# Mutations in an antibody Fv modelled against a Lapidilactobacillus pentapeptide repeat-containing protein

Target sequence: MTTTFILPNLQPAQFTDLLKVEDAYLSQVEINQQQVDQLEIYHAIIEQARLTQLDLTNCDLEKFDLNQVEIKNCDFSNCHFEEATFYQVHFVNCKLIGATFDQAYLGDVTFEHCQLSLTNWHQLTAKQTAFTDCDLSDADFSEAKLTKTTFSGSRLEQASFLGTSLKNLDLSESIFKNLGVQMGDLYGVKLDQEQAARFAQIFLNVKISDPTD

Starting Fv: VH: EVQLQESGPSLVKPSQTLSLTCSVTGDSITSNEWSWIRKFPGNKLEYMGYISHNGSTYYHPSLKSRISITRDTSKNQYYLQLNSVTTEDTATYYCARLRRGYWGQGTSVTVSS VL: DIVLTQSPATLSVTPGDSVSLSCRASQSIVDKLHWYQQKSHESPRLLIKYADDRISGIPSRFSGSGSGTDFTLSINSVETEDFGMYFCQQSFSQPYTFGGGTKLEIK

Computed backbone of the complex, before any changes:
Amino acid sequence: MTTTFILPNLQPAQFTDLLKVEDAYLSQVEINQQQVDQLEIYHAIIEQARLTQLDLTNCDLEKFDLNQVEIKNCDFSNCHFEEATFYQVHFVNCKLIGATFDQAYLGDVTFEHCQLSLTNWHQLTAKQTAFTDCDLSDADFSEAKLTKTTFSGSRLEQASFLGTSLKNLDLSESIFKNLGVQMGDLYGVKLDQEQAARFAQIFLNVKISDPTD
Amino acid sequence: EVQLQESGPSLVKPSQTLSLTCSVTGDSITSNEWSWIRKFPGNKLEYMGYISHNGSTYYHPSLKSRISITRDTSKNQYYLQLNSVTTEDTATYYCARLRRGYWGQGTSVTVSS
Amino acid sequence: DIVLTQSPATLSVTPGDSVSLSCRASQSIVDKLHWYQQKSHESPRLLIKYADDRISGIPSRFSGSGSGTDFTLSINSVETEDFGMYFCQQSFSQPYTFGGGTKLEIK
Repeated sequence: MTTTFILPNLQPAQFTDLLKVEDAYLSQVEINQQQVDQLEIYHAIIEQARLTQLDLTNCDLEKFDLNQVEIKNCDFSNCHFEEATFYQVHFVNCKLIGATFDQAYLGDVTFEHCQLSLTNWHQLTAKQTAFTDCDLSDADFSEAKLTKTTFSGSRLEQASFLGTSLKNLDLSESIFKNLGVQMGDLYGVKLDQEQAARFAQIFLNVKISDPTD
Repeated sequence: EVQLQESGPSLVKPSQTLSLTCSVTGDSITSNEWSWIRKFPGNKLEYMGYISHNGSTYYHPSLKSRISITRDTSKNQYYLQLNSVTTEDTATYYCARLRRGYWGQGTSVTVSS
Repeated sequence: DIVLTQSPATLSVTPGDSVSLSCRASQSIVDKLHWYQQKSHESPRLLIKYADDRISGIPSRFSGSGSGTDFTLSINSVETEDFGMYFCQQSFSQPYTFGGGTKLEIK
């Protein structure tokens, strides 16, 4: 069950303050209306924070660590978040087009109304994570471990789940015609009738009839 | 190069306030997060809280009603105050730059009548 | 609060033996697990950060492994200076917590 968190009193800060503090650590901060391009910070840590209208395009944030963070109206397009750890993080109306999250961990994370096309989630571990009304077209979720993870209302067109078990996941409320999966990875997935028929056509070359035409 | 040193009383009576000072050399206390940790008899360690680069504080929930962590940047010192102590607060108290693994030598505090 | 359970509580060995100390977290903490050594009347000494990243100056006989919930500190060929207490500590979520410790003692 996803739990909400309560932020304490926050003090104003700038994202570039991570370069000024030793160990690249900020806590109990609010970062508003900033633009940062091509910044490289290894193992930056932000906890108990609110980020609003923050643009971090083309930044390299390997092992980015977020804990209890609200993120709204931000642009993280083409950022590198390899091996990131996000715990209790909420993204609302954010753009992360082309961002990379290879080997990241997401626990109790939500993305609502986010642009996540062309993102790379290769070998992601996600638990209790939700992508609600997001665009995940062409996203790569190959070799991921997904537990209690949802995609309600999200577009998954041409997304790859190759080598990712979909057991106990529900794709029936997501939008796609073509999805990269292996037949064995579909074991235990919940689909709607049209999705199930399409996978039967793809994997078994069956013909689908219209019984009421 | 970064050194931390605790100072304060070794004996405090029940119901009084325990006050400790951490003196820091080799780094500014506005550089990052500075912590207090205590070790009880029997080797149990408890993280008490921190003061961050901008003066914001975090306190362990079990201590929140009676702990205060403050600082004096001109002296490069930060402080622990623990109100209404009992014999259960008897411990060795450490200040620490925890993320770098730098700890003070510790100061033993006994709460006894 | 995230509980860290260390086992065994006491480990008696002869110098030259190789040993493994266990730390188990009550939930996944990814790799946010750190190992400390504390000898009598000394402050804790950080050995390993982030599960497997040995601190500069720590002898190579110390190594860490694990992720998620199960972590191991290995000491290859224990030396007499290695006897003492070993603690794990998590930095995944506040409040940060410590394990109950493993006492490494001479047999």

The site on this pentapeptide repeat-containing protein spanned several strands and loops. The heavy chain lay against Gln11 and the stretch from Val21 to Gln28, while the light chain met His43, Asp65, Asn67, Thr85, Tyr87 and Tyr105. Binder residues carry the prefix H: (heavy) or L: (light), target residues carry none, and numbering is sequential along each chain.

All structures and binding changes were computed, not observed. Each step mutated the best design so far, called the running best.

## Step 1: H:H53Q

H:His53, in CDR-H2, rested against Val21. The binder bearing H:H53Q was predicted to outperform the starting design and became the running best. The glutamine lay against Leu26 instead, perhaps because a flexible side chain fitted this strand better than a ring.

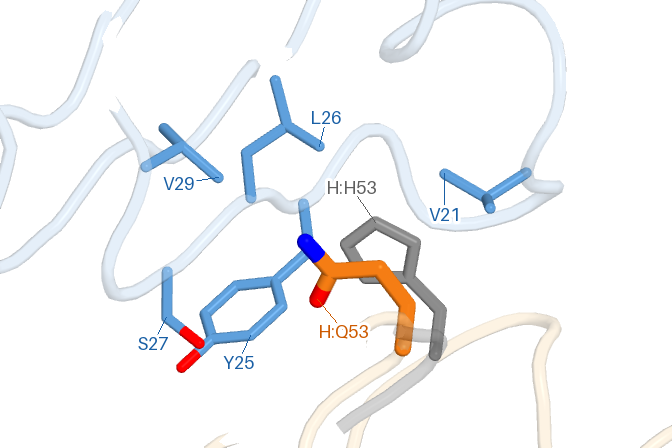
H:H53Q near Val21, Tyr25 and Leu26, with the old side chain gray, the new one orange and target residues blue. Throughout, dashed lines are the polar contacts of just the one model drawn; only those that persist from model to model count as bonds in the text.

## Step 2: H:R97T and H:R99K

In CDR-H3, H:Arg97 formed a salt bridge with Asp23, while H:Arg99 hydrogen-bonded to the Asp23 backbone and leaned on Tyr25. Predicted binding deteriorated sharply, and the pair was discarded. The variant could not be placed reliably. Losing arginine beside an acidic loop was a plausible cause, but neither mutation was tested alone.

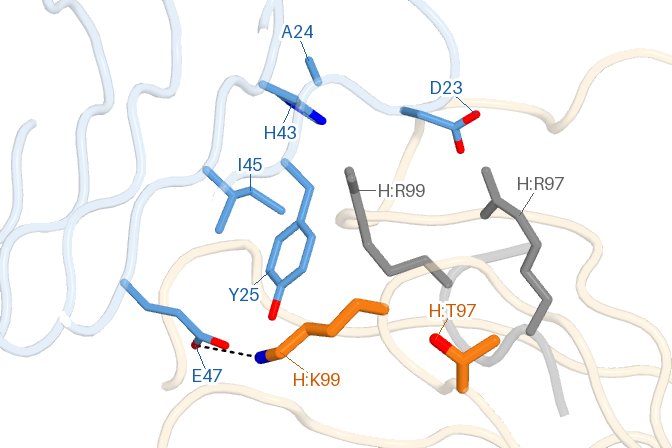
H:R97T and H:R99K near Asp23, Tyr25 and Glu47.

## Step 3: H:S52P and L:V30L

H:Ser52 in CDR-H2 grazed Ser27, and L:Val30 in CDR-L1 sat against Tyr105. Once both mutations were made, the binder was expected to grip far more loosely, and neither was kept. No dependable binding geometry emerged. Proline may have distorted its loop, or leucine may have crowded the tyrosine.

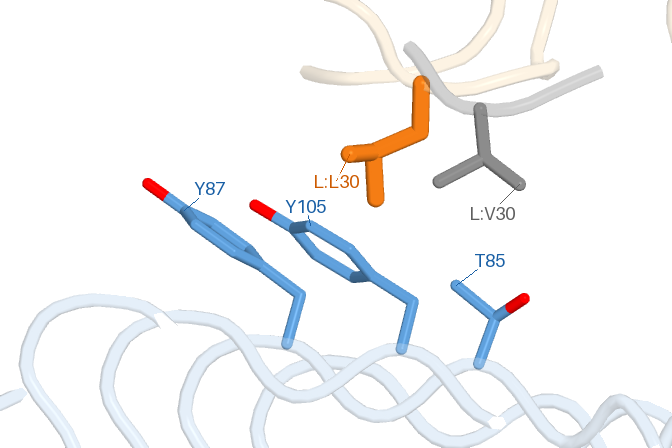
L:V30L near Thr85, Tyr87 and Tyr105.

## Step 4: H:R100S

H:Arg100, in CDR-H3, lay against Glu22 and Asp23 and formed salt bridges with both. The binder bearing H:R100S was predicted to outperform the running best and replaced it.

The serine only brushed Asp23. H:Gln53 gained a hydrogen bond to the Tyr25 backbone, L:Val30 reached Thr85, and H:Glu33 no longer sat near the like-charged Glu47. H:Arg97 lost its bridge to Asp23, and H:Asn32 left Tyr25. Removing a bulky residue may have let the Fv settle more favorably, outweighing the lost salt bridges.

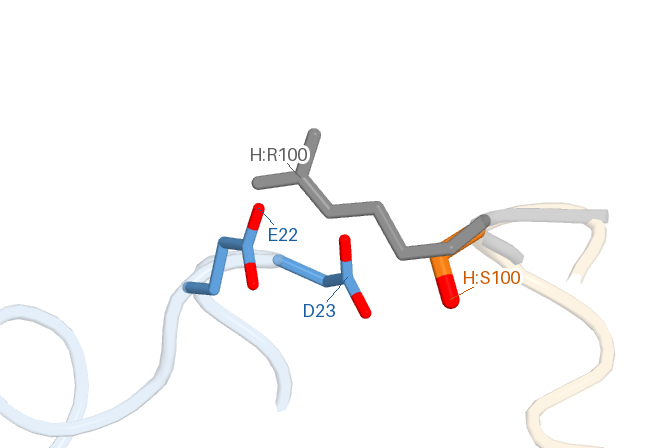
H:R100S near Glu22 and Asp23.

## Step 5: H:N32M and H:N54L

H:Asn32 in CDR-H1 skimmed Val21, Glu22 and Asp23, and H:Asn54 in CDR-H2 rested on Gln11. Predicted binding held steady, so the running best stood. Methionine settled against Val21, and leucine kept the Gln11 contact. H:Ser100 gained a hydrogen bond to Asp23 as H:Arg99 drew away from it, so gains and losses may have cancelled.

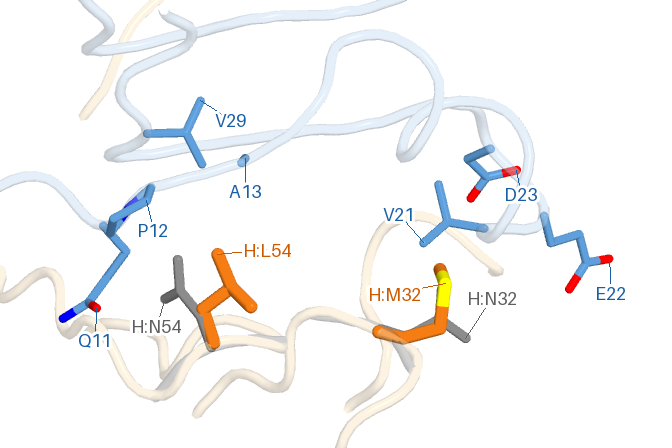
H:N32M and H:N54L near Gln11, Val21, Glu22 and Asp23.

## Step 6: L:Q27W

L:Gln27, in CDR-L1, made slight contact with Tyr87. With tryptophan there, the binder was expected to grip more loosely, and the mutation was dropped. The indole lay against Tyr87, but L:Val30 lost Thr85, suggesting that the large ring shifted the loop.

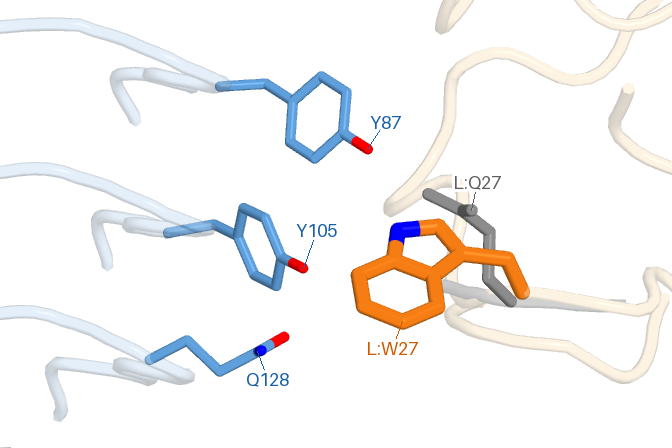
L:Q27W near Tyr87 and Tyr105.

## Step 7: H:N54T and L:K32L

H:Asn54 touched Gln11. L:Lys32, in CDR-L1, formed a salt bridge with Asp65, hydrogen-bonded to His43 and rested on Thr85. The binder bearing both mutations was predicted to underperform by a wide margin and was rejected. Its placement was uncertain. Leucine could supply neither of the lysine's polar interactions, a likely cause, although the threonine may have contributed.

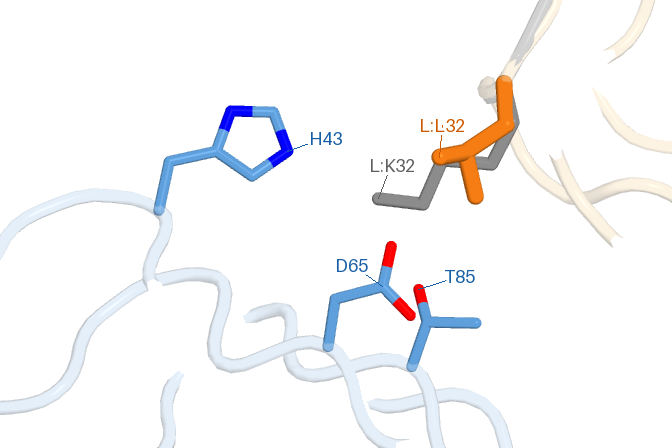
L:K32L near His43, Asp65 and Thr85, with the variant laid onto the earlier design's pose.

## Step 8: L:V30I

L:Val30 sat against Thr85 and Tyr105. With isoleucine, predicted binding deteriorated steeply, and valine stayed. The new residue kept both contacts and added Tyr87, but H:Ser56 and H:Thr57 lost Gln28, and H:Arg99 lost Asp23. A single extra methyl group may have tilted the Fv at the heavy chain's expense.

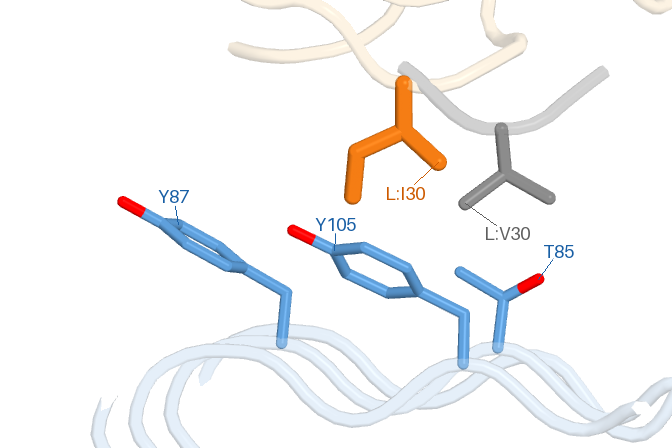
L:V30I near Thr85, Tyr87 and Tyr105.

## Step 9: H:Y50L

H:Tyr50, in CDR-H2, hydrogen-bonded to Ser27 and Gln28. Once it became leucine, the binder was expected to hold the target much more loosely, and the mutation was discarded. Leucine made no lasting contact. The neighboring loop residues lost Gln28 and the Tyr25 backbone, and H:Glu33 again approached Glu47. The tyrosine's reach and hydroxyl had probably anchored this loop.

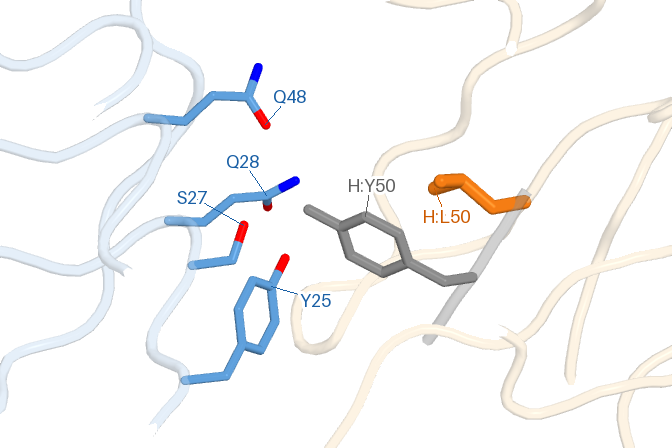
H:Y50L near Tyr25, Ser27 and Gln28.

## Step 10: L:S28W

L:Ser28, in CDR-L1, lightly touched Tyr105 and Lys127. The binder bearing L:S28W was predicted to fall far short of the running best and was not kept. Tryptophan lay against Tyr105, while L:Val30 lost Thr85. Crowding was possible, but these contacts did not explain so large a drop.

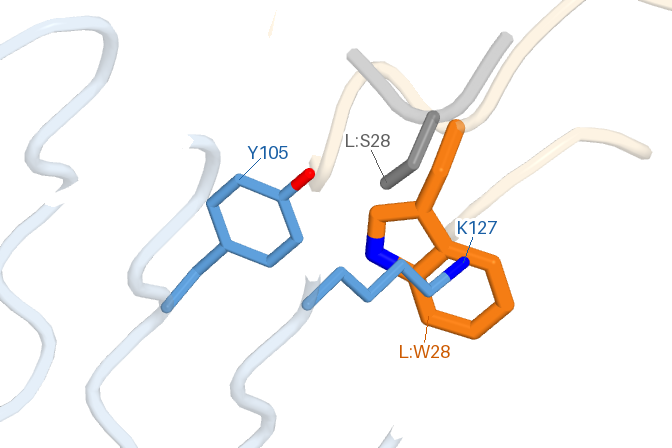
L:S28W near Tyr105 and Lys127.

## Step 11: L:V30Q

L:Val30, lying against Thr85 and Tyr105, was changed to glutamine. Predicted binding deteriorated greatly, and valine again stayed. Glutamine retained only Tyr105. Together with the isoleucine result, this suggested a spot suited to a compact nonpolar side chain.

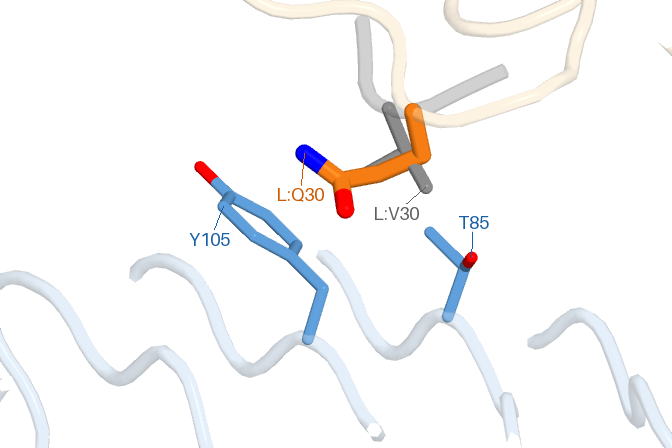
L:V30Q near Thr85 and Tyr105.

## Step 12: H:S56L and H:R99T

H:Ser56 in CDR-H2 rested on Gln28, and H:Arg99 lay along Asp23 and Tyr25. With both replaced, the binder was expected to grip far more loosely, and the pair was dropped. The complex could not be modelled with confidence. Threonine may have lacked arginine's reach and charge, or leucine may have crowded Gln28.

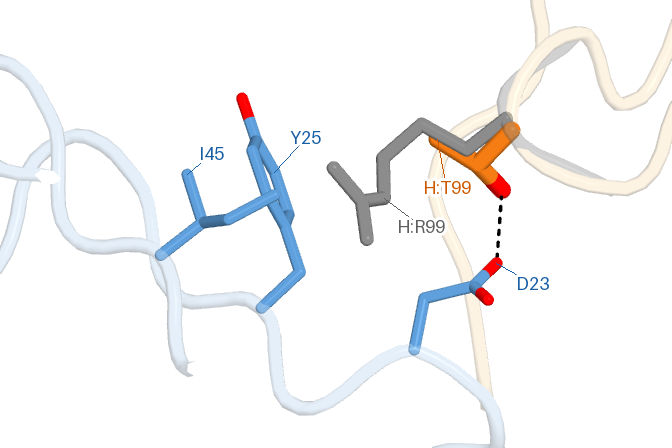
H:R99T near Asp23, Tyr25 and Ile45.

## Step 13: L:Q27F

L:Gln27, which grazed Tyr87, was changed to phenylalanine. This binder was predicted to perform like the running best, which was retained. The ring met Tyr87, but L:Val30 lost Thr85 and H:Arg99 lost Asp23. As with tryptophan, an aromatic contact seemed to come at a cost elsewhere, although the contacts did not show why phenylalanine was better tolerated.

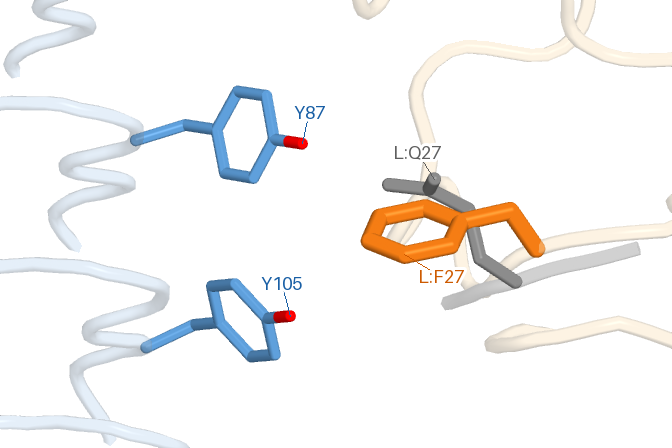
L:Q27F near Tyr87 and Tyr105.

## Step 14: H:Y58Q

H:Tyr58, in CDR-H2, only brushed Gln28. Predicted binding deteriorated with glutamine, so tyrosine stayed. The glutamine made glancing contacts with Gln28, Glu47 and Gln48, which offered no clear explanation for the loss.

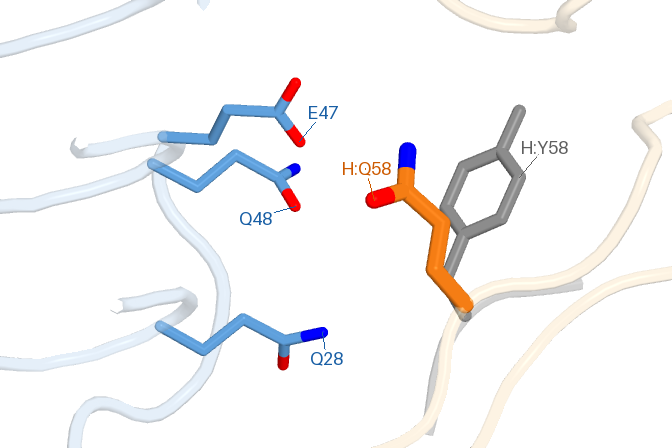
H:Y58Q near Gln28, Glu47 and Gln48.

## Step 15: H:S56T

H:Ser56 sat against Gln28. Once it became threonine, the binder was expected to grip more loosely, and the mutation was set aside. Threonine touched Gln11 as well as Gln28, and H:Ser100 hydrogen-bonded to Asp23, but H:Arg99 lost Asp23 and L:Val30 lost Thr85. The added bulk may have nudged the Fv out of position.

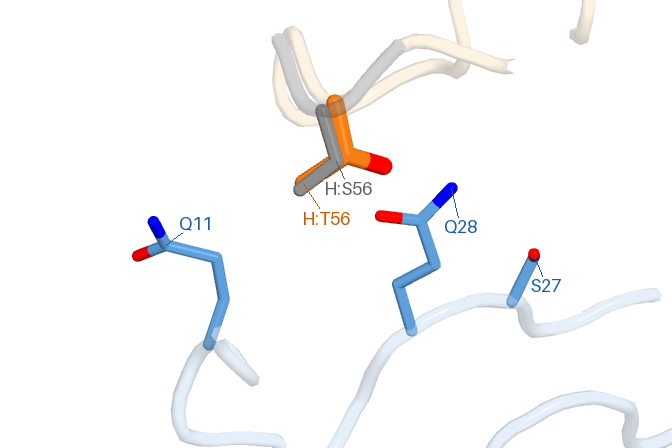
H:S56T near Gln11, Ser27 and Gln28.

## Step 16: L:F92Q

L:Phe92, in CDR-L3, lay against Thr85, Tyr87 and Tyr105, and its backbone hydrogen-bonded to Asn67. The binder bearing L:F92Q was predicted to underperform badly and was rejected.

Glutamine added a side-chain hydrogen bond to Asn67 but lost Thr85 and Tyr105. L:Tyr50 gained Ile45, L:Asp31 approached the like-charged Asp65, and CDR-H2 lost contacts with Ser27 and Gln28. A polar amide apparently could not replace the ring on this tyrosine-rich surface.

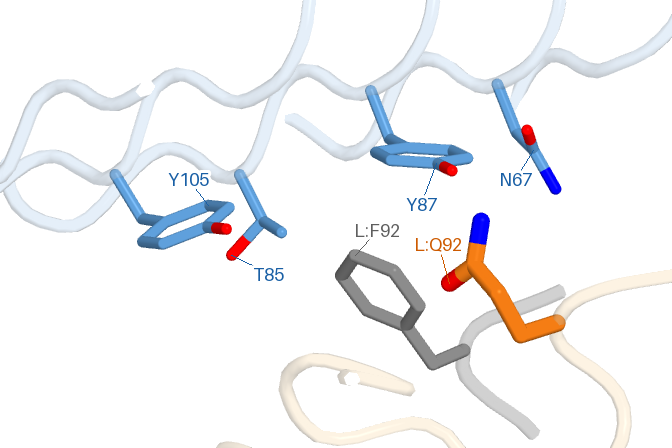
L:F92Q near Asn67, Thr85, Tyr87 and Tyr105.

## Step 17: H:N54L and L:S93I

H:Asn54 rested on Gln11, and L:Ser93 in CDR-L3 skimmed Asn67 and Tyr87. Predicted binding improved over the running best, and both mutations were kept.

Leucine maintained the Gln11 contact, and isoleucine fitted against Asn67, Gln68 and Tyr87, although L:Phe92 lost its backbone hydrogen bond to Asn67. The broader nonpolar contact was a plausible source of the gain. However, H:N54L had otherwise been tried only alongside H:N32M, so neither mutation could be credited alone.

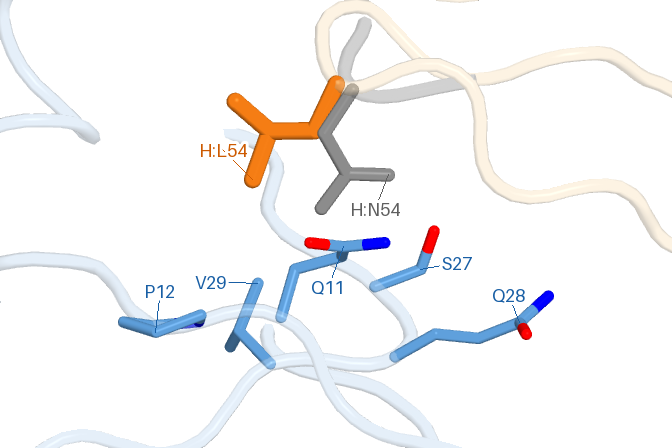
H:N54L near Gln11, Pro12 and Gln28.

## The resulting design

The best design overall carried H:H53Q, H:N54L, H:R100S and L:S93I. It was predicted to bind far better than the starting Fv, with a confidently modelled interface.

Final Fv: VH: EVQLQESGPSLVKPSQTLSLTCSVTGDSITSNEWSWIRKFPGNKLEYMGYISQLGSTYYHPSLKSRISITRDTSKNQYYLQLNSVTTEDTATYYCARLRSGYWGQGTSVTVSS VL: DIVLTQSPATLSVTPGDSVSLSCRASQSIVDKLHWYQQKSHESPRLLIKYADDRISGIPSRFSGSGSGTDFTLSINSVETEDFGMYFCQQSFIQPYTFGGGTKLEIK

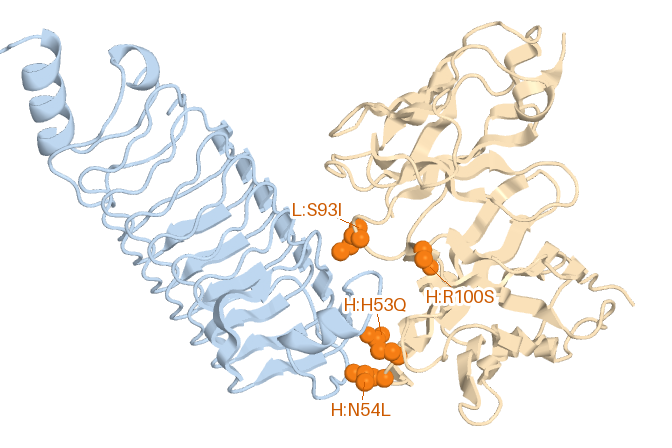
The final complex, with the target pale blue, the binder pale orange and side chains that differ from the start as orange spheres.

## What the predictions favored at this site

Along the stretch from Tyr25 to Gln28, the predictions favored hydrogen-bonding partners: H:Glu33 for Tyr25, H:Gln53 for its backbone, H:Tyr50 for Ser27 and Gln28, and the H:Thr57 backbone for Gln28. They also preferred a small serine at H:56 and tyrosine at H:58.

Acidic residues were met by long, positive side chains, with H:Arg97 at Glu22, H:Arg99 at Glu47 and L:Lys32 at Asp65. Replacing these fared poorly, though it was tried only in double mutants. More positive charge was not always favored, since serine surpassed arginine at H:100.

The surface around Thr85, Tyr87 and Tyr105 favored nonpolar side chains of well-matched size: valine at L:30 and phenylalanine at L:92. Isoleucine at L:93 was favored in combination with leucine at H:54, which met Gln11.

The predictions argued against extra bulk at L:28, L:30 and H:56, tryptophan at L:27, glutamine at L:30 or L:92, and leucine at H:50. A new local contact often came with losses elsewhere, so the favored designs kept both chains seated on the target.